# Antibody mutations against a dinitrogenase iron-molybdenum cofactor biosynthesis domain

Let's begin with an arginine. It sat in a loop just past a helix, next to a glycine, with hydrophobic side chains and charged residues nearby. That patch was the site on our target, a dinitrogenase iron-molybdenum cofactor biosynthesis domain-containing protein, and the binder was an antibody Fv.

Target sequence: MKRIALSTFNNRISSRLDSADEIQILTLKDKLVKKTETIRIIPSSPLDKIQQILELNPDVLICGGLTQLCDSKLKNSKINVIPWVKGNTEEVLKEFIEGRLSETELTSEKIN

Starting antibody: VH: QVQLVQSGAEVKKPGSSVKVSCKASGYTPNYYAINWVRQAPGQGLEWMGRVLMLIDEADYAEKFKKRVTITADKSTSTAYMELSSLRSEDTAVYYCARLGPGGYYFLYWGQGTLVTVSS VL: EIVLTQSPDFQSVTPKEKVTITCSANSAVSDIYWYQQKPDQSPKLWVHGTSNLASGVPSRFSGSGSGTDFTLTINSLEAEDAATYYCHHSDGFTSTFGGGTKVEIK

Predicted complex (target, then binder):
């Protein structure tokens, strides 16, 4: 089983990780969601919010924008972070499972 | 830019196994799926399976399910396809391929690996 | 499971003439993708989303269709277009290809 965390606001990926108030944790087995948990992040400094996410210990974190400081702290962990993602949580999860999720690029222009 | 570089050609005997590697490089992180497609001489393209690189989870075509194992090593951005119990009809070029961002089409292809099975 | 049937298997066509390649699915699909492959080369994405030309594909190519019937057209064949063309469908997890259509210059 894999635990996929999404930093969310109103069923969308929150635009900034350090301002997110909610983490949804989805437990996947064989590409199926077996469990969904919604965790409130205690209002605090950006680094304190990151520490709360570290304690949740997901396998993957899908989030929006993050600062270099937050990025550095997450990179020192075993969490696989996919940053700069936009959109509806359901569609984002679908793209991830289908192996086609990308960072925020509105158009892929060239193969060169 | 995204590049998929595969291991070199191999000559194998019937009954043995082969393991082909596909190393991904470029600016894009390794959270895409790597797909495997083979092509026997003078024949069409045949999808074998795929692996989600980041979490090492695979899906297989029913035809190959009992003989193929597809794996990922995210630390080296490398996918592997291992085909066991080789037969002469497994002689083919084996390609790895990756979907384009947000798409269902194979935008990036490896150079192909010729596997020859002969006694 | 989706099965894609391409027709014809082979065409030999005079330069500047029109080439039509069909791809028929055994049940309705939302989109078909097309690839061009030349001898000893990897396939290249040619058309995606049924009708959108990939980067660098000449405007003489067009894709169309819906439901079960899809077409790739070359409105004026050039020598460089001699290749094998494959149609492709994906359900998001698995993929299937048509049998291919080889196009030669007569």
């Amino acid at each position: 089983m894999k635990r996929i965390a999404l930093s969310t606001f109103n069923n969308r990926i929150s635009s900034r990780l350090d301002s997110a108030d909610e983490i949804q944790i989805l437990t996947l087995k064989d590409k199926l969601v077996k469990k969904t948990e919604t965790i409130r992040i205690i209002p605090s400094s950006p680094l304190d919010k990151i520490q709360q996410i570290l304690e949740l210990n997901p396998d993957v974190l899908i989030c929006g924008g993050l600062t270099q400081l937050c990025d550095s702290k997450l990179k020192n962990s075993k969490i696989n972070v996919i940053p700069w993602v936009k959109g509806n949580t359901e569609e984002v999860l679908k793209e991830f499972i289908e192996g086609r999720l990308s960072e925020t690029e509105l158009t892929s222009e060239k193969i060169n | 830019q995204v590049q998929l570089v595969q291991s070199g050609a191999e000559v194998k005997k019937p009954g043995s196994s082969v393991k082909v590697s596909c190393k991904a490089s470029g600016y894009t992180p390794n959270y895409y799926a790597i797909n495997w497609v083979r092509q026997a001489p003078g024949q069409g393209l045949e999808w074998m399976g795929r692996v989600l690189m980041l979490i090492d989870e695979a899906d297989y075509a029913e035809k190959f399910k009992k003989r193929v194992t597809i794996t990922a090593d995210k630390s080296t951005s490398t996918a592997y396809m291992e085909l066991s119990s080789l037969r002469s009809e497994d002689t083919a070029v084996y390609y790895c391929a990756r979907l384009g961002p947000g798409g269902y089409y194979f935008l990036y292809w490896g150079q192909g690996t010729l596997v020859t099975v002969s006694s | 499971e989706i099965v894609l049937t391409q027709s014809p298997d082979f065409q030999s066509v005079t330069p500047k003439e029109k080439v039509t390649i069909t791809c028929s699915a055994n049940s309705a699909v939302s989109d078909i993708y097309w690839y061009q492959q030349k001898p000893d080369q990897s396939p290249k994405l040619w058309v995606h989303g049924t009708s959108n030309l990939a980067s660098g594909v000449p405007s003489r190519f067009s894709g169309s269709g819906s439901g079960t019937d899809f077409t790739l057209t070359i409105n004026s064949l050039e020598a460089e277009d001699a290749a094998t063309y494959y149609c492709h469908h994906s359900d998001g997890f698995t993929s299937t290809f048509g049998g291919g259509t080889k196009v030669e210059i007569k």

Every complex here was a model, and every binding outcome was a prediction drawn from it, not a measurement. I'll mark antibody residues HC or LC, for heavy or light chain, numbered sequentially along each. Unmarked residues belong to the target, including our arginine, Arg100.

At the outset, HC CDR3 lay against Arg100, HC CDR1 met Gly99 through Glu103, and HC CDR2 reached toward Phe96 and Ile97. Each candidate was built on the current lead and compared with it.

## HC Pro101Ser

This CDR3 mutation was predicted to leave the complex about as stable as before. Proline had only grazed Arg100 and Ser102, and serine settled against Ser102. The rigid ring seemed dispensable, but the starting antibody remained the current lead.

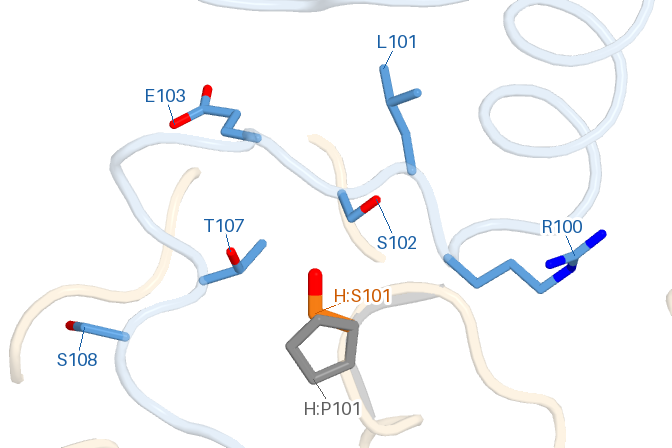
HC Pro101Ser is shown near Arg100 and Ser102, with the old side chain gray, the new one orange and target residues blue. Dashes in these pictures mark polar contacts in a single prediction; only those that persist from model to model count as bonds in the text.

## HC Tyr31Val/Gly100Asp and LC Gly92Tyr

Together, these mutations in HC CDR1 and both CDR3 loops were predicted to destabilize the complex severely. HC Tyr31 had rested on Ile82, Leu101 and Glu103, while the glycines hardly reached the target. The candidate gave no reliable pose, so I can't say which mutation was responsible.

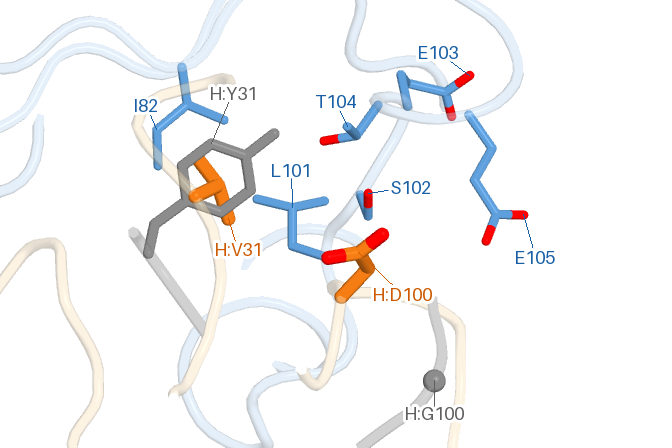
HC Tyr31Val/Gly100Asp is shown near Ile82, Leu101 and Glu103.

## HC Tyr31His/Arg50Trp/Leu99Ile

A large destabilization was predicted for this set, which spanned the heavy-chain CDRs. Histidine added contact with Phe96 and a hydrogen bond to the Leu101 backbone. Tryptophan, however, replaced arginine's hydrogen bonds to the Ile97 and Glu98 backbone with packing, and isoleucine lost leucine's contact with Arg100. Those losses may have outweighed the gains, and the set was dropped.

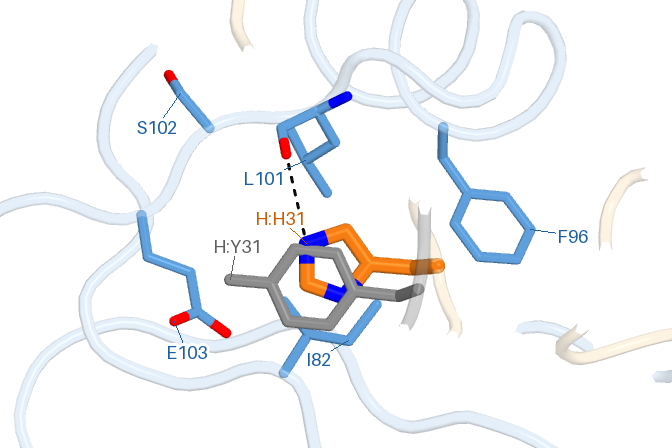
HC Tyr31His is shown with Ile82, Phe96, Leu101 and Glu103.

## HC Gly103Tyr

Predicted stability hardly moved with this CDR3 mutation. Glycine had brushed Arg100, whereas tyrosine reached Lys110, packing against it and hydrogen bonding to its backbone. Notice that extra contacts did not guarantee a gain. The current lead stayed.

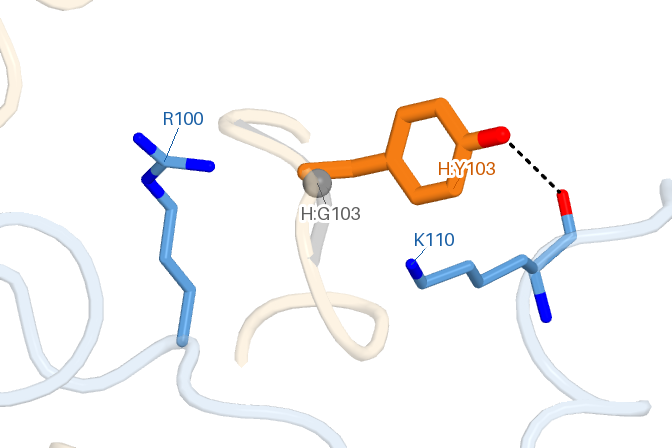
HC Gly103Tyr is shown with Arg100 and Lys110.

## HC Tyr32Lys/Gly102Gln and LC Phe93Arg

These mutations, in HC CDR1 and both CDR3 loops, were predicted neither to stabilize nor to destabilize the complex. Lysine kept tyrosine's contact with Arg100 and added Ser102, but glutamine lost glycine's backbone bonds to Arg100. LC Arg93 gave up packing on Ile97 and Glu98 and sat near the like-charged Lys31. The contacts don't explain why so little changed, and nothing was kept.

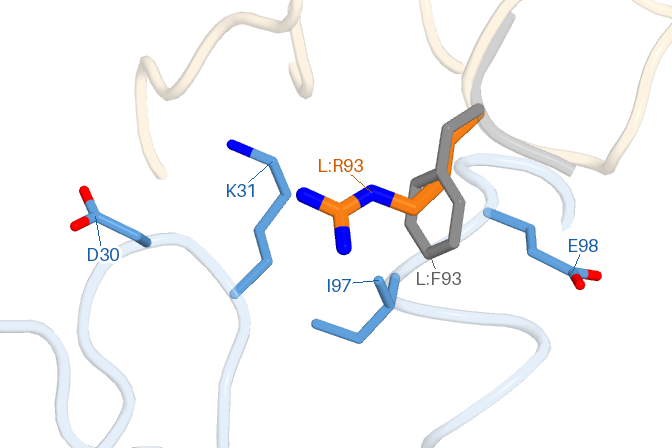
LC Phe93Arg is shown with Lys31, Ile97 and Glu98.

## HC Tyr104Arg

Arginine at this CDR3 position was predicted to stabilize the complex, and the candidate became the current lead. Tyrosine had hydrogen bonded to Lys94, Glu98 and Arg100. Arginine instead formed a salt bridge with Glu98, which apparently outweighed having the positive charges of Lys94 and Arg100 close by.

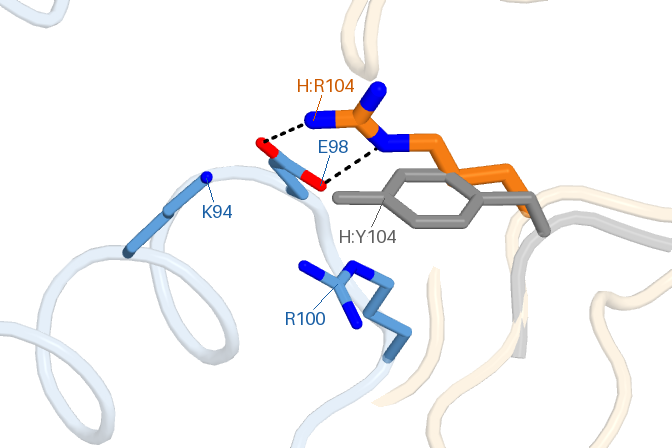
HC Tyr104Arg is shown with Lys94, Glu98 and Arg100.

## HC Arg50Lys

This CDR2 mutation was predicted to destabilize the complex and was set aside. Arginine had hydrogen bonded to the backbone of both Ile97 and Glu98, while lysine held only Glu98. Since the charge was unchanged, the difference probably lay in arginine's broad guanidinium group, which can span neighboring carbonyls.

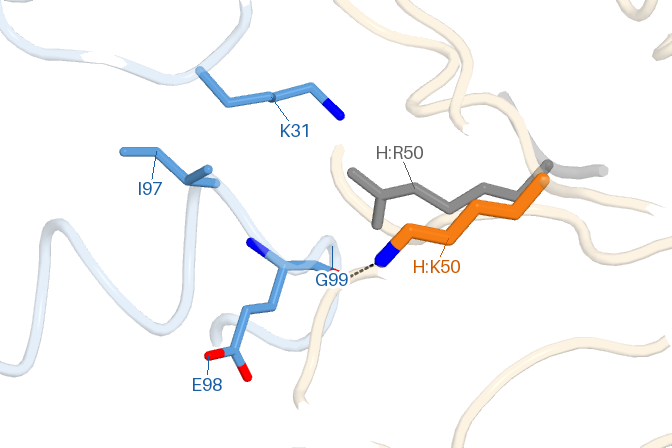
HC Arg50Lys is shown with Ile97 and Glu98.

## HC Leu54Arg/Ile55Arg/Gly102Ser

For this CDR2 and CDR3 combination, the prediction was a sharply destabilized complex, with no dependable pose. Leucine had covered Val60, Asn80 and Ile82, isoleucine had met Lys2 and Phe96, and glycine had bonded to Arg100. Arginines plausibly suited that largely hydrophobic patch poorly, although the serine could also have contributed.

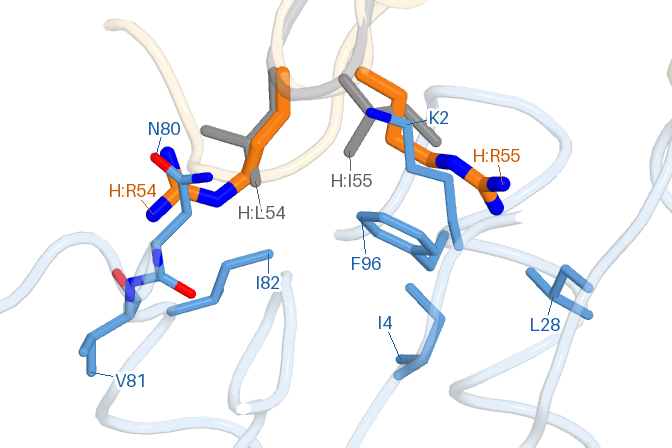
HC Leu54Arg/Ile55Arg is shown laid onto the earlier design's pose, near Lys2, Asn80, Ile82 and Phe96.

## HC Tyr31Ile/Leu54Asn/Pro101Thr

This candidate, mutated in each heavy-chain CDR, was predicted to destabilize the complex greatly. Isoleucine lost tyrosine's packing on Leu101 and its hydrogen bond to Glu103. Asparagine left Val60 and Ile82, bonding to Asn80 and touching Phe96, while threonine met Ser102. Reduced hydrophobic cover was a possible cause, though no mutation was isolated. The current lead held.

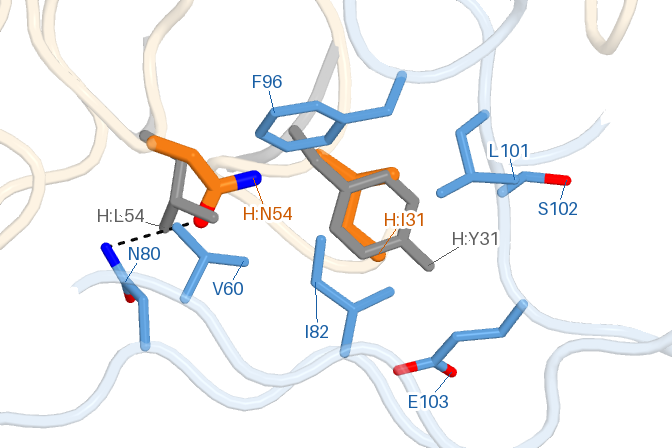
HC Tyr31Ile/Leu54Asn is shown with Asn80, Ile82, Phe96 and Leu101.

## HC Arg104Gln

Back in CDR3, glutamine was predicted to destabilize the complex. The salt bridge to Glu98 became a neutral hydrogen bond, and HC Leu99 lost its packing on Arg100. Relieving the like-charge crowding apparently did not repay those losses.

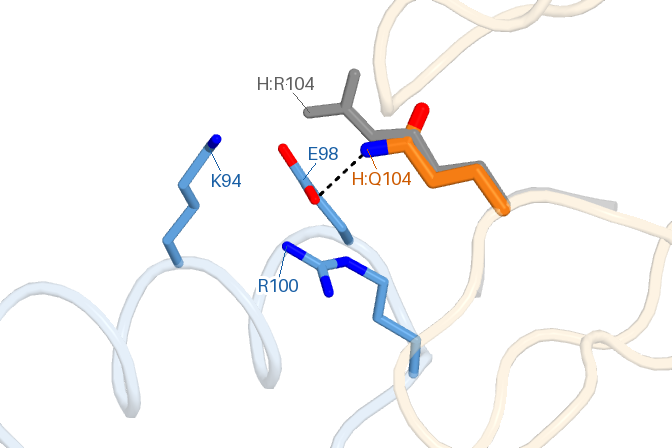
HC Arg104Gln is shown with Lys94, Glu98 and Arg100.

## HC Arg104His

Histidine, too, was predicted to destabilize the complex. It hydrogen bonded to Glu98 and Arg100 and packed against the latter, but formed no salt bridge. With tyrosine, glutamine and histidine all behind arginine, charge pairing looked like the deciding feature, and arginine stayed.

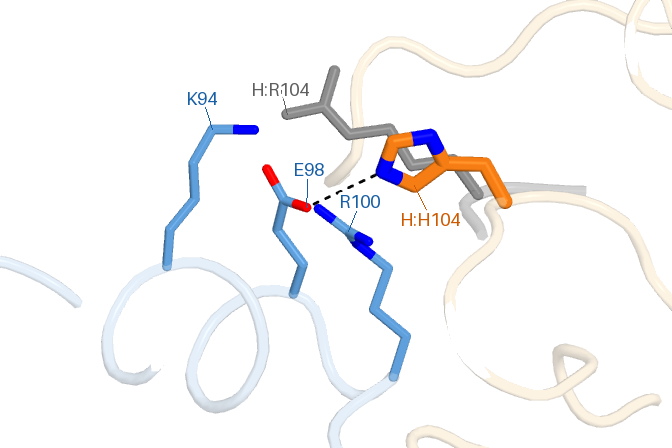
HC Arg104His is shown with Lys94, Glu98 and Arg100.

## HC Tyr31His

On its own, this CDR1 mutation was predicted to stabilize the complex, giving a new current lead. Histidine kept tyrosine's packing, added Phe96, and exchanged a hydrogen bond to Glu103 for one to the Leu101 backbone. HC Tyr32 also bonded to that backbone, so the smaller ring may have seated the loop better. In hindsight, the earlier HC Tyr31His/Arg50Trp/Leu99Ile candidate probably suffered from its other mutations.

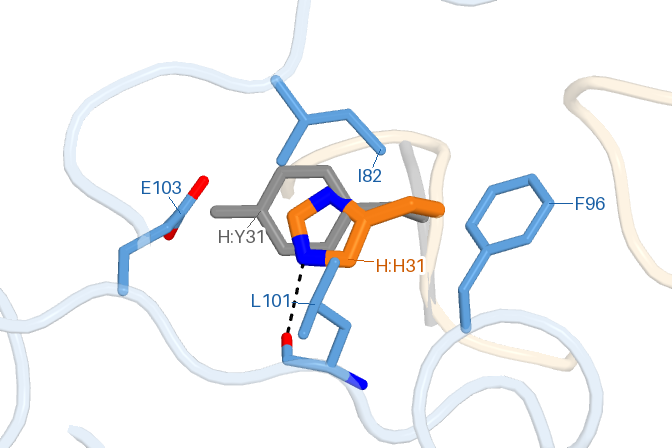
HC Tyr31His is shown with Ile82, Phe96, Leu101 and Glu103.

## HC Leu52Phe

A strongly destabilized complex was predicted for this CDR2 mutation. Leucine had rested on Ile97, and phenylalanine touched Phe96 and Gly99 as well. But HC Ala33 lost its packing on Gly99, suggesting that the bulkier ring disturbed a close fit. Leucine was retained.

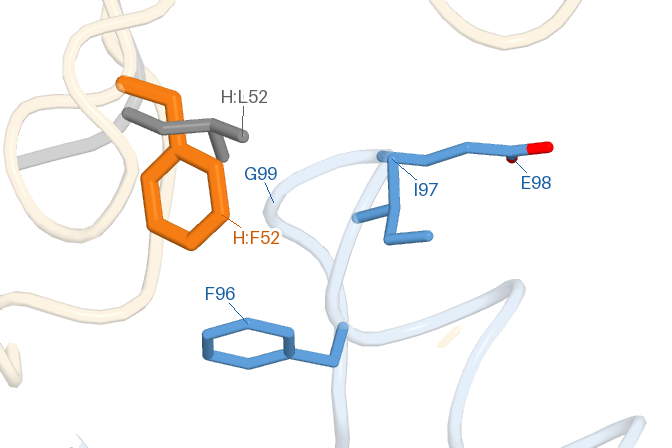
HC Leu52Phe is shown with Phe96, Ile97 and Gly99.

## HC Arg50Ile

Isoleucine at this CDR2 position was predicted to destabilize the complex and was not kept. Its side chain could not replace arginine's hydrogen bonds, and it only skimmed Lys31 and Glu98. HC His31 also shifted from Leu101 toward Phe96 and Gly99. As with lysine, losing hold of the Ile97 and Glu98 backbone seemed costly.

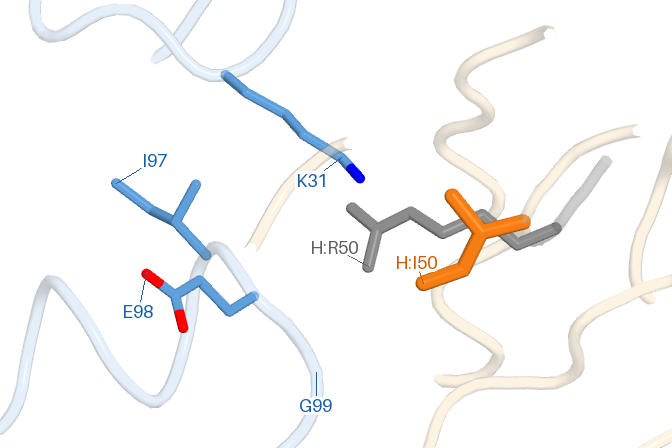
HC Arg50Ile is shown with Lys31, Ile97 and Glu98.

## HC Gly103Ser

This CDR3 mutation made no appreciable difference to predicted stability. Serine, like glycine, scarcely reached Arg100, although HC His31 lost its packing on Glu103. The position appeared tolerant, as it had with tyrosine, and the current lead was unchanged.

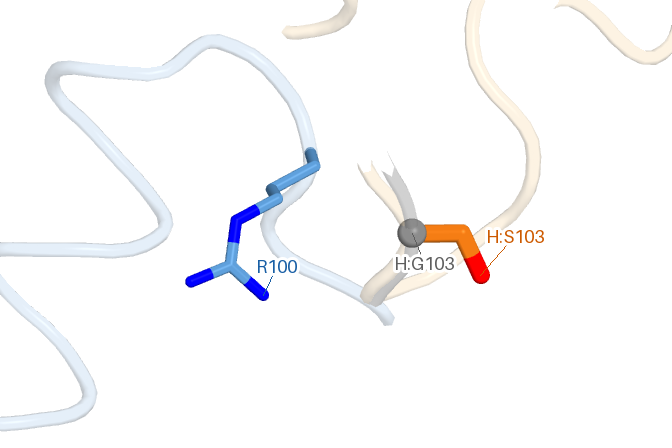
HC Gly103Ser is shown beside Arg100.

## HC Met53Pro

The complex was predicted to be about equally stable with proline at this CDR2 position. Neither residue made lasting contact with the target, which may explain the indifference, though HC Pro29 gained packing on Ile82. Methionine stayed.

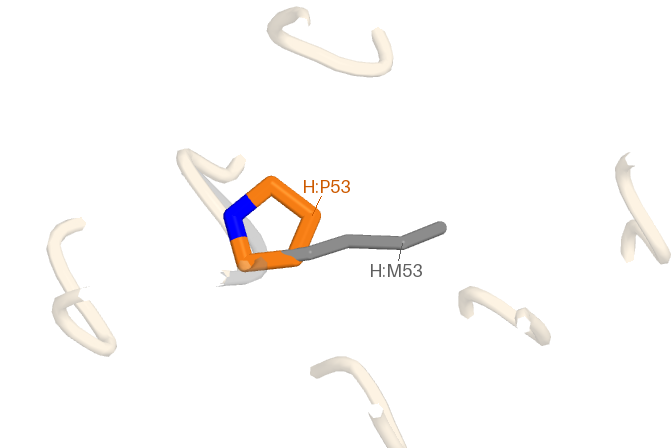
HC Met53Pro is shown with no target residue close enough to be drawn.

## HC Leu54Val/Ala58Thr/Gly103Ser

This CDR2 and CDR3 combination was predicted to stabilize the complex and became the current lead. Valine kept leucine's contact with Asn80 but traded Val60 and Ile82 for Phe96. Threonine and serine, like their predecessors, stayed at the fringes of Lys31 and Arg100. Serine alone had been neutral, which pointed toward CDR2, but valine and threonine were never separated.

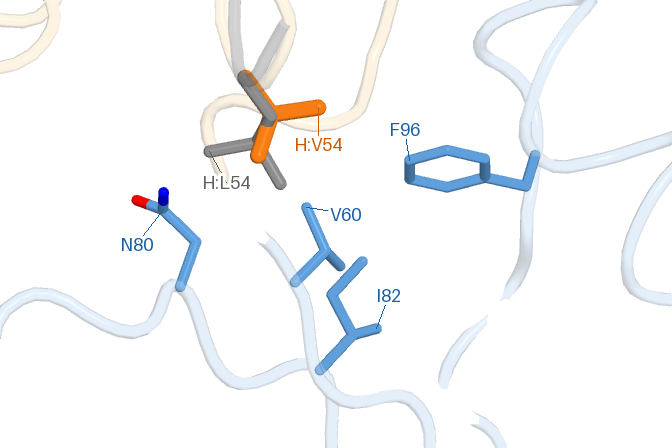
HC Leu54Val is shown with Val60, Asn80, Ile82 and Phe96.

## HC Ile55Glu

Glutamate at this CDR2 position was predicted to destabilize the complex markedly and was discarded. Isoleucine had packed against Lys2 and Phe96, whereas glutamate kept only Phe96 and made no salt bridge to the lysine. CDR1 shifted too, with HC His31 losing its bond to Leu101 and HC Ala33 its bond to Gly99. An unpaired charge against an aromatic ring was a plausible cause.

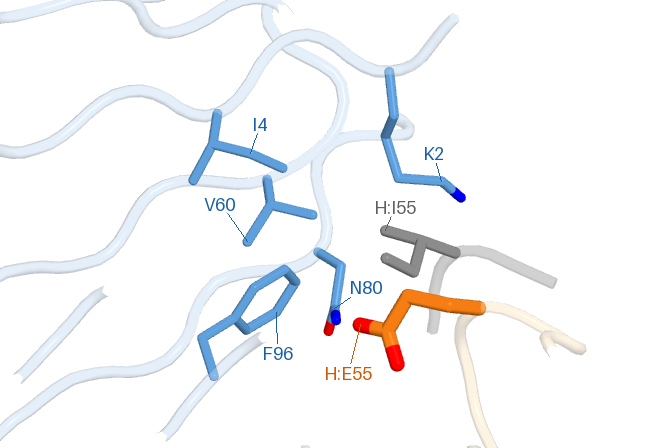
HC Ile55Glu is shown with Lys2, Ile4 and Phe96.

## The resulting antibody and its target's preferences

The best design carried HC Tyr31His/Leu54Val/Ala58Thr/Gly103Ser/Tyr104Arg. Its modeled interface was confident, and it was predicted to form a far more stable complex than the starting antibody.

Final antibody: VH: QVQLVQSGAEVKKPGSSVKVSCKASGYTPNHYAINWVRQAPGQGLEWMGRVLMVIDETDYAEKFKKRVTITADKSTSTAYMELSSLRSEDTAVYYCARLGPGSRYFLYWGQGTLVTVSS VL: EIVLTQSPDFQSVTPKEKVTITCSANSAVSDIYWYQQKPDQSPKLWVHGTSNLASGVPSRFSGSGSGTDFTLTINSLEAEDAATYYCHHSDGFTSTFGGGTKVEIK

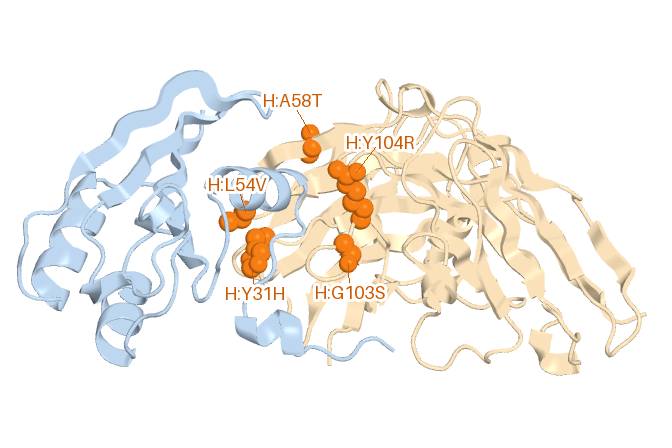
The whole final complex is shown with the target pale blue, the binder pale orange and side chains that differ from the start as orange spheres.

So what did this target want? The predictions favored a binder that gripped the backbone from Ile97 through Leu101. That meant arginine at HC 50 for Ile97 and Glu98, and histidine at HC 31 for Leu101, with HC Ala33 and HC Gly102 bonding to Gly99 and Arg100 between them. They also favored arginine at HC 104, paired with the Glu98 side chain.

Around Phe96 and Ile97, the predictions favored modest aliphatic side chains: leucine at HC 52, isoleucine at HC 55 and, tested only in combination, valine at HC 54. HC Glu57 and HC Asp59 paired with Lys31, and HC Arg98 with Glu109, though these were never varied. HC 53, 101 and 103 tolerated the single mutations tried.

What the predictions counseled against was replacing the arginine at HC 50 or 104, crowding HC 52 with an aromatic ring, or placing charge on the hydrophobic patch beneath HC 55.